The target is the DUF4398 domain-containing protein from Ectothiorhodosinus mongolicus.

Target sequence: MTAPVQEMSNARQTIQAARDAGAKTHAPEMLEQAEQLLQQASQELEEGDYISARNSALKAKQEAIQARQNALQKKQNE

Starting nanobody, numbered sequentially along its chain: QVQLVETGGGLVQPGGSLRLSCTASGFTFSDKMMTWYRQAPGKQRELVAVIFSRSGKTNYTDSVRGRFTISRDNTKNMVYLQMNSLKPEDTAVYYCNVFLDDSWGQGTQVTVSS

The two are predicted to dock like this:
Amino acid sequence: MTAPVQEMSNARQTIQAARDAGAKTHAPEMLEQAEQLLQQASQELEEGDYISARNSALKAKQEAIQARQNALQKKQNE
Amino acid sequence: QVQLVETGGGLVQPGGSLRLSCTASGFTFSDKMMTWYRQAPGKQRELVAVIFSRSGKTNYTDSVRGRFTISRDNTKNMVYLQMNSLKPEDTAVYYCNVFLDDSWGQGTQVTVSS
Repeated sequence: MTAPVQEMSNARQTIQAARDAGAKTHAPEMLEQAEQLLQQASQELEEGDYISARNSALKAKQEAIQARQNALQKKQNE
Repeated sequence: QVQLVETGGGLVQPGGSLRLSCTASGFTFSDKMMTWYRQAPGKQRELVAVIFSRSGKTNYTDSVRGRFTISRDNTKNMVYLQMNSLKPEDTAVYYCNVFLDDSWGQGTQVTVSS
């Protein structure tokens, strides 16, 4: 099992896209959950638990996608 | 605060070589995984290489494996990317980065053209 550096990098980029869409204002709980999951992936990576780190990174990306979508929808309705 | 300065880019012919350097400050360098990313015009920034802090293990995206080598010098707070057998598709702005950190330098342009 190789370290999930690509998955974690993808999650970081998706979190940034959510921030750029206004998720800190419009979907703050989802954004915070995504950030916490990526931090968890980082801790799991340092422990050598690559399966858990990959899973946490994928969940972080999923939360960030949803946060971005919700933020874009709320900005559109303003 | 994290500060990163990339140097060493330039214009090179296909098959040529370049060595990129990154000077890092504002954090405990020896404790951090360091990375190189690149961004070609109209494309998203993509991961190129990673070097782990403790094990020194390296990881590369498939398109550069065997051609690029990431290394670090913890006494100088430097990270390097040796790029050999360069191809036109390697043309991009190259960025060093602390893995998962939000701070970016200006990058250094690499152009591979005949």

Nothing here is measured in a lab; every structure and every outcome is a computed prediction.

With L100Q in CDR3, would the binder hold the target more firmly?

Result: No, far less firmly, the prediction says. The binder's L100 rests against the target's M8, R12 and L38, while the glutamine candidate finds no reliable placement. A polar amide probably suits this largely greasy patch poorly. The starting design remains the parent sequence.

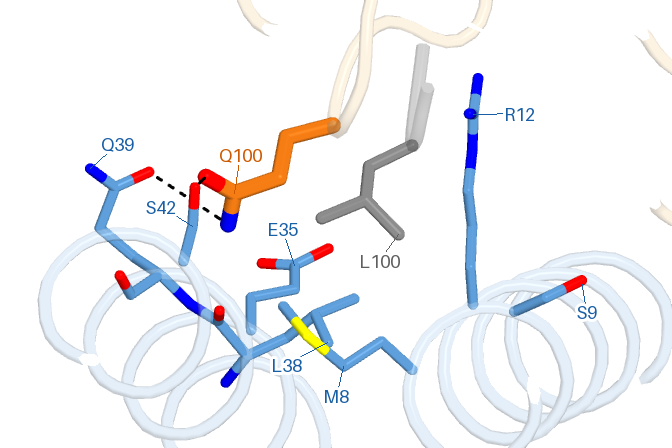
L100Q near target M8, R12 and L38, with the old side chain in gray, the new one in orange and target residues in blue. Dashes in these pictures mark polar contacts in a single prediction; some don't hold up in repeat predictions, and the text doesn't count them.

Do L100D and D101F, both in CDR3, make a better or a worse binder?

Result: A much worse one, as modelled. In the parent sequence, L100 supplies nonpolar packing and the backbone of D101 hydrogen-bonds to target R12. The candidate's position on the target is uncertain. Burying a charge beside target M8 and L38 could be costly, though the two changes cannot be judged separately. Neither is kept.

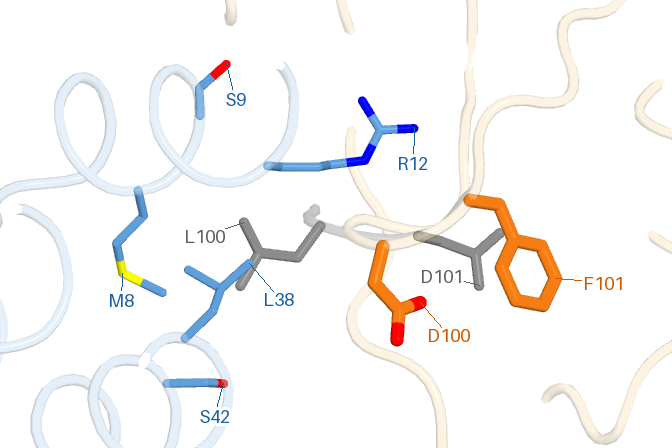
L100D and D101F beside target M8, R12 and L38.

Would F99M with D102E, also in CDR3, hurt how the binder sticks?

Result: Yes, they are predicted to hurt badly. F99 lies against target V5 and M8, whereas D102 only grazes target R12 and Q16. No dependable complex emerges for the pair. Trading a rigid ring for flexible methionine is the likelier cause, but that is an inference. The parent sequence stands.

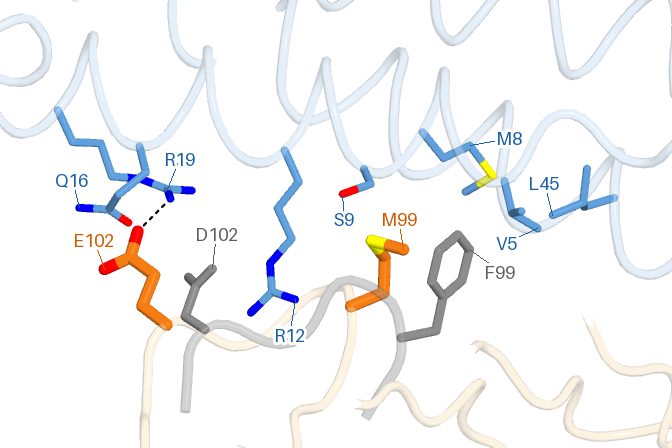
F99M and D102E with target V5, M8, R12 and Q16.

Would M33I in CDR1 give a firmer grip?

Result: Yes, a firmer one is predicted. M33 presses on target L45, yet I33 hardly reaches it, so the contacts do not explain the gain. This candidate becomes the parent sequence.

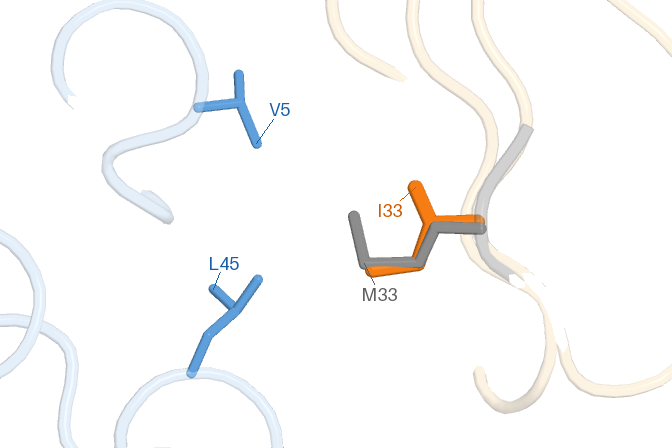
M33I near target V5 and L45.

Is the binder better or worse with N59M in CDR2?

Result: Better, by computation. N59 meets only target V5, while methionine covers both A3 and V5. A longer, nonpolar side chain plausibly fits these small hydrophobic residues better than an amide does. Elsewhere, the binder's D102 gains a salt bridge to target R19. N59M is carried forward.

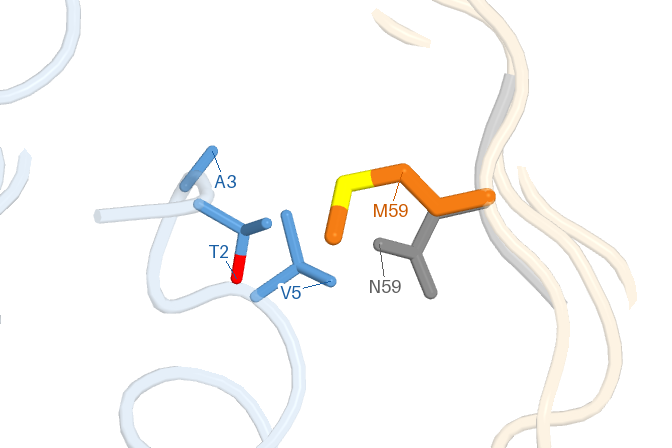
N59M beside target T2, A3 and V5.

Would F52I in CDR2, together with N97D in CDR3, weaken binding?

Result: Yes, a large loss is expected. F52 spans target A3, V5 and L45, but isoleucine keeps only L45. N97's hydrogen bond to target R12 disappears, and D97 makes no lasting contact despite its complementary charge. The framework's Y37 also loses its hydrogen bond to target S9. New contacts from the binder's I33 and S53 to target E46, and from K57 to target Y50, apparently cannot compensate. Both changes are dropped.

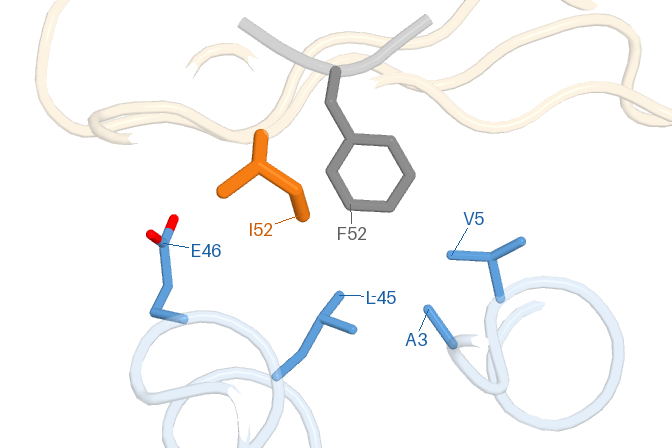
F52I among target A3, V5, L45 and E46.

Given D31N in CDR1 and D102W in CDR3, would the binder hold on more tightly?

Result: Yes, more tightly in the prediction. Position 31 stays off the target with either residue. At 102, the salt bridge to target R19 gives way to a tryptophan lying across target R12, Q13 and Q16. R12 loses its hydrogen bonds to the binder's Y37, N97 and D101 and gains one to the backbone of L100. A broad ring against these long side chains may outweigh the lost polar bonds, although neither change is tested alone. Both enter the parent sequence.

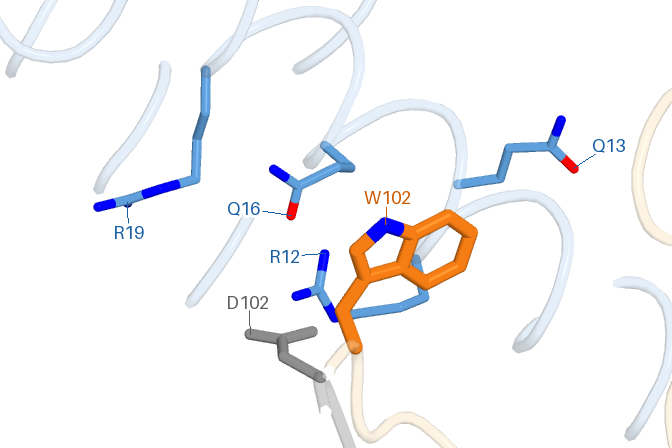
D102W with target R12, Q13, Q16 and R19.

Does V50L in CDR2 make the binder better or worse?

Result: Far worse, according to the prediction. Both side chains touch target V5, but with leucine present, the binder's F52 loses its own contact with V5. The space seems too tight for one more carbon. V50 stays.

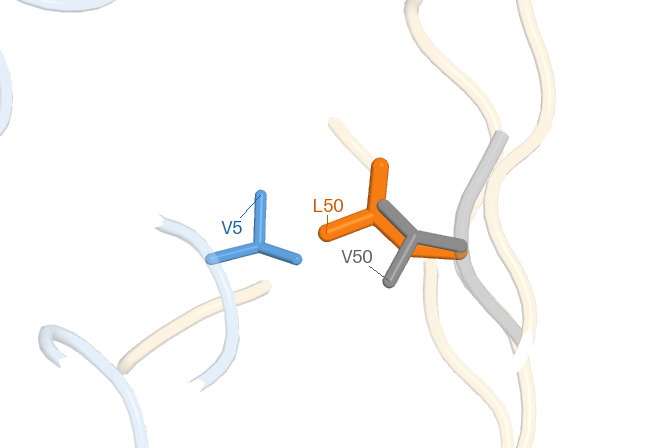
V50L next to target V5.

Would I33G in CDR1 plus W102N in CDR3 harm the interaction?

Result: Yes, severe harm is predicted. I33 only brushes target L45, while W102 covers target R12, Q13 and Q16. With both shrunk, the binder has no convincing placement. Losing the ring's surface may matter, and glycine may also loosen CDR1. The parent sequence is unchanged.

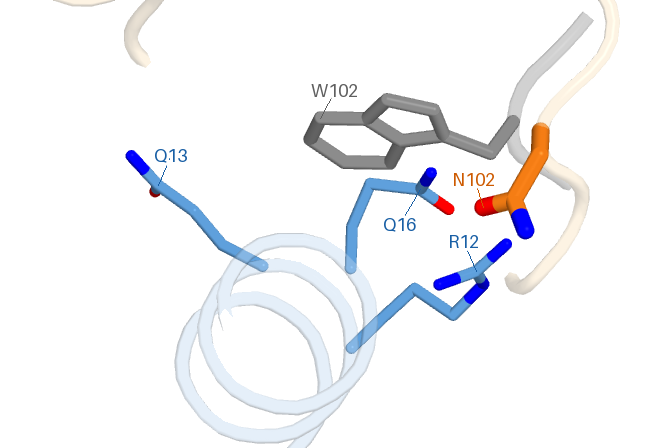
W102N near target R12, Q13 and Q16, with the candidate laid onto the parent's pose.

Would F52M in CDR2 and F99L in CDR3 secure the binder more firmly?

Result: No, its computed hold is much weaker. Position 52 moves from target V5 and L45 to L45 and E46. Position 99, which reaches target V5, M8 and L45 as phenylalanine, keeps only M8 as leucine, and the binder's L100 loses M8. Although I33 and S53 pick up target E46, the hydrophobic cluster thins, which may account for the drop. Neither change is retained.

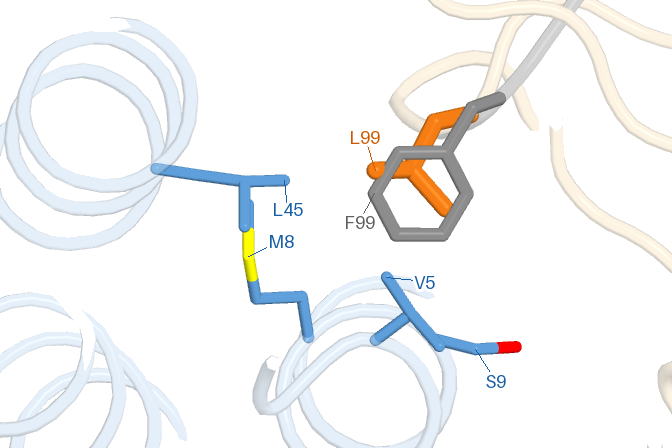
F99L near target V5, M8, S9 and L45.

What about L100V in CDR3: a better binder or a worse one?

Result: A far worse one, as modelled. Leucine touches target M8 and L38 and hydrogen-bonds through its backbone to R12, whereas valine meets only L38 and Q39. The binder's F52, F99 and W102 lose target V5, L45 and Q13, respectively, while I33 and S53 gain E46. Being nonpolar is apparently not enough here; leucine's length and shape seem to count too. L100 stays.

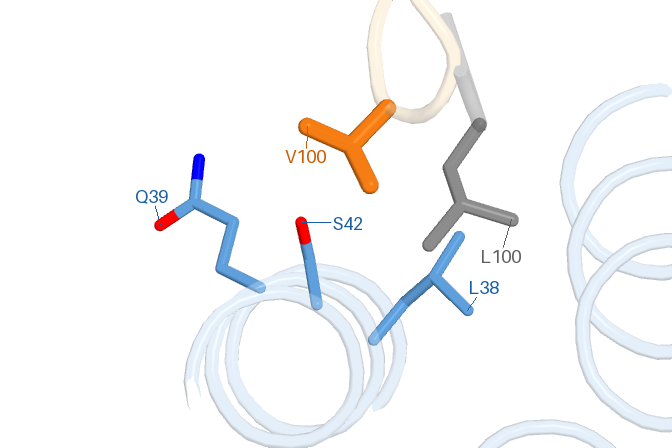
L100V by target L38, Q39 and S42, with the old binder laid onto the new pose.

Would F99S in CDR3 hurt the binder's hold?

Result: Yes, greatly, by prediction. The ring that touches target V5, M8 and L45 is gone, and no trustworthy complex forms. A small, polar serine probably leaves this hydrophobic surface unfilled. This single change shows how much the parent sequence depends on F99, which is retained.

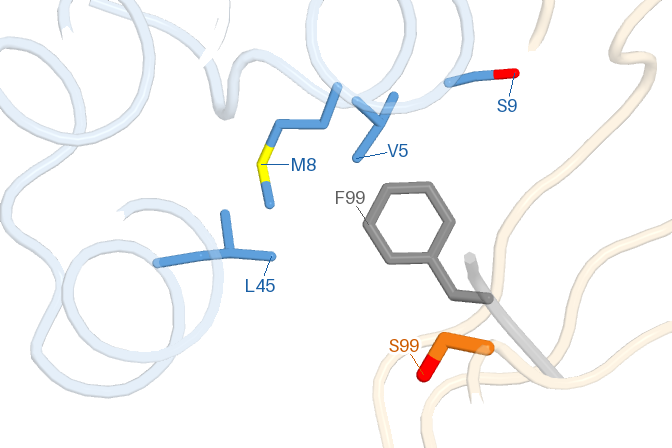
F99S near target V5, M8 and L45, with the candidate laid onto the parent's pose.

With F52Y in CDR2 and F99L in CDR3, would the binder cling more firmly?

Result: No, it is expected to cling far less firmly. The two phenylalanines share target V5 and L45, and the candidate replacing them cannot be placed with confidence. Either an added hydroxyl or a missing ring could disturb that cluster. The pair is set aside.

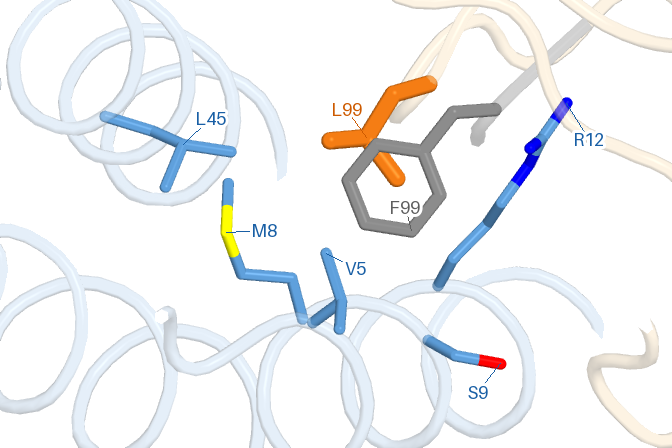
F99L with target V5, M8, R12 and L45.

Is F52Y on its own better or worse than the parent sequence?

Result: Much worse, in the computation. Where F52 sits against target V5 and L45, tyrosine yields no settled arrangement. One hydroxyl therefore suffices for a large predicted loss, perhaps because it lacks room or a hydrogen-bonding partner. The previous candidate's result cannot be pinned on F99L. F52Y is not kept.

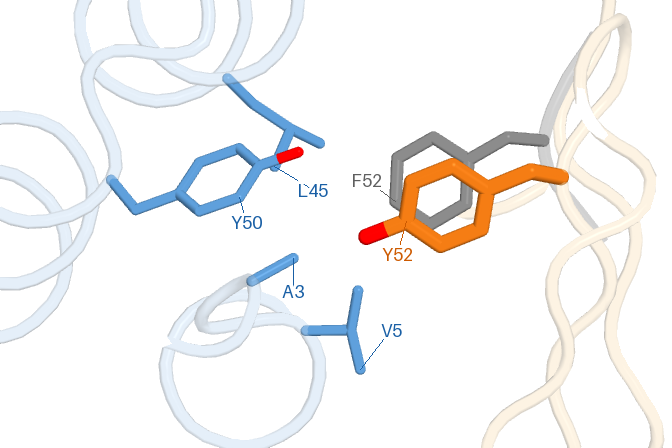
F52Y among target A3, V5, L45 and Y50.

Would I33R in CDR1 impair binding?

Result: Yes, it is predicted to impair it sharply. I33 makes only slight contact with target L45, yet arginine leaves the binding position unresolved. A long, charged side chain may be hard to accommodate beside that leucine. I33 remains.

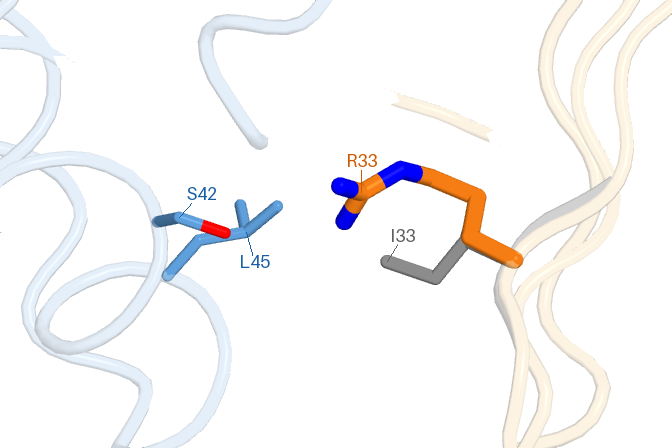
I33R near target S42 and L45, with the candidate laid onto the parent's pose.

Would F52L and M59I, both in CDR2, strengthen the grip?

Result: Yes, the modelled grip is stronger. L52 trades target V5 for E46 while keeping L45, and I59 touches target A3 and V5 as methionine does. The binder's I33 now packs against E46, and S53 hydrogen-bonds to it through both backbone and side chain. Similar E46 contacts appear in much poorer candidates, so they do not explain the gain by themselves, and neither change can take sole credit. Both are kept.

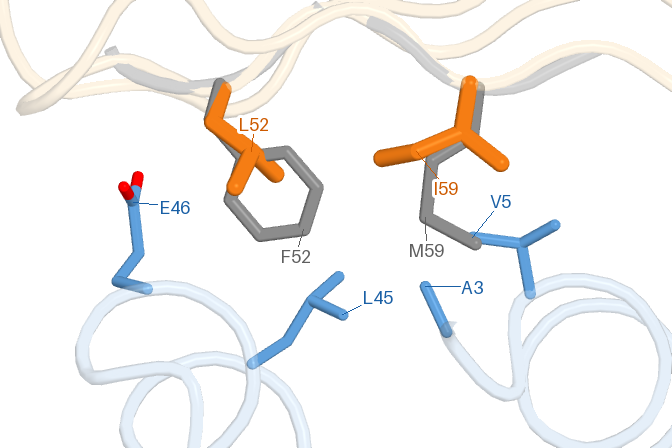
F52L and M59I near target A3, V5, L45 and E46, with the old binder laid onto the new pose.

That candidate is the best overall, with a confidently modelled interface and far better predicted binding than the start. It carries D31N, M33I, F52L, N59I and D102W.

Final sequence: QVQLVETGGGLVQPGGSLRLSCTASGFTFSNKIMTWYRQAPGKQRELVAVILSRSGKTIYTDSVRGRFTISRDNTKNMVYLQMNSLKPEDTAVYYCNVFLDWSWGQGTQVTVSS

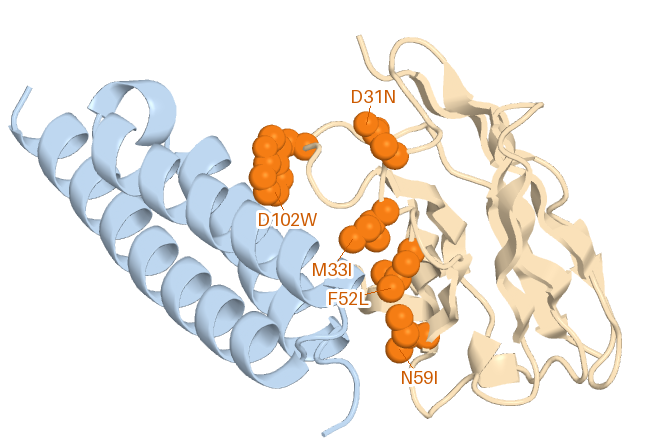
The whole final complex, with the target pale blue, the binder pale orange and side chains that differ from the start as orange spheres.

What, then, does this target want? The predictions favor closely fitted nonpolar side chains against its largely helical face. In CDR3, they favor an aromatic F99, finally seated against target M8, R12 and L38, and leucine at 100, against L38 and Q39. They also favor the designs carrying W102, whose broad ring ends up across target R12, I15, Q16 and R19. Around target A3 and V5, they favor a compact V50 and a hydrophobic residue at 59, supported by the framework's L47. Near target S42, L45 and E46, they favor isoleucine at 33 and, at least alongside I59, leucine at 52.

Hydrogen bonds complete the final model: the binder's N97 and the backbones of F99 and D101 to target R12, Y37 to S9, W104 to Q16, and S53 and the backbone of R54 to E46.

The predictions argue against a small polar residue at 99, a polar or shorter one at 100, extra bulk at 50, tyrosine at 52 and arginine at 33. They also give no reason to chase new contacts with target E46 at the expense of the hydrophobic packing.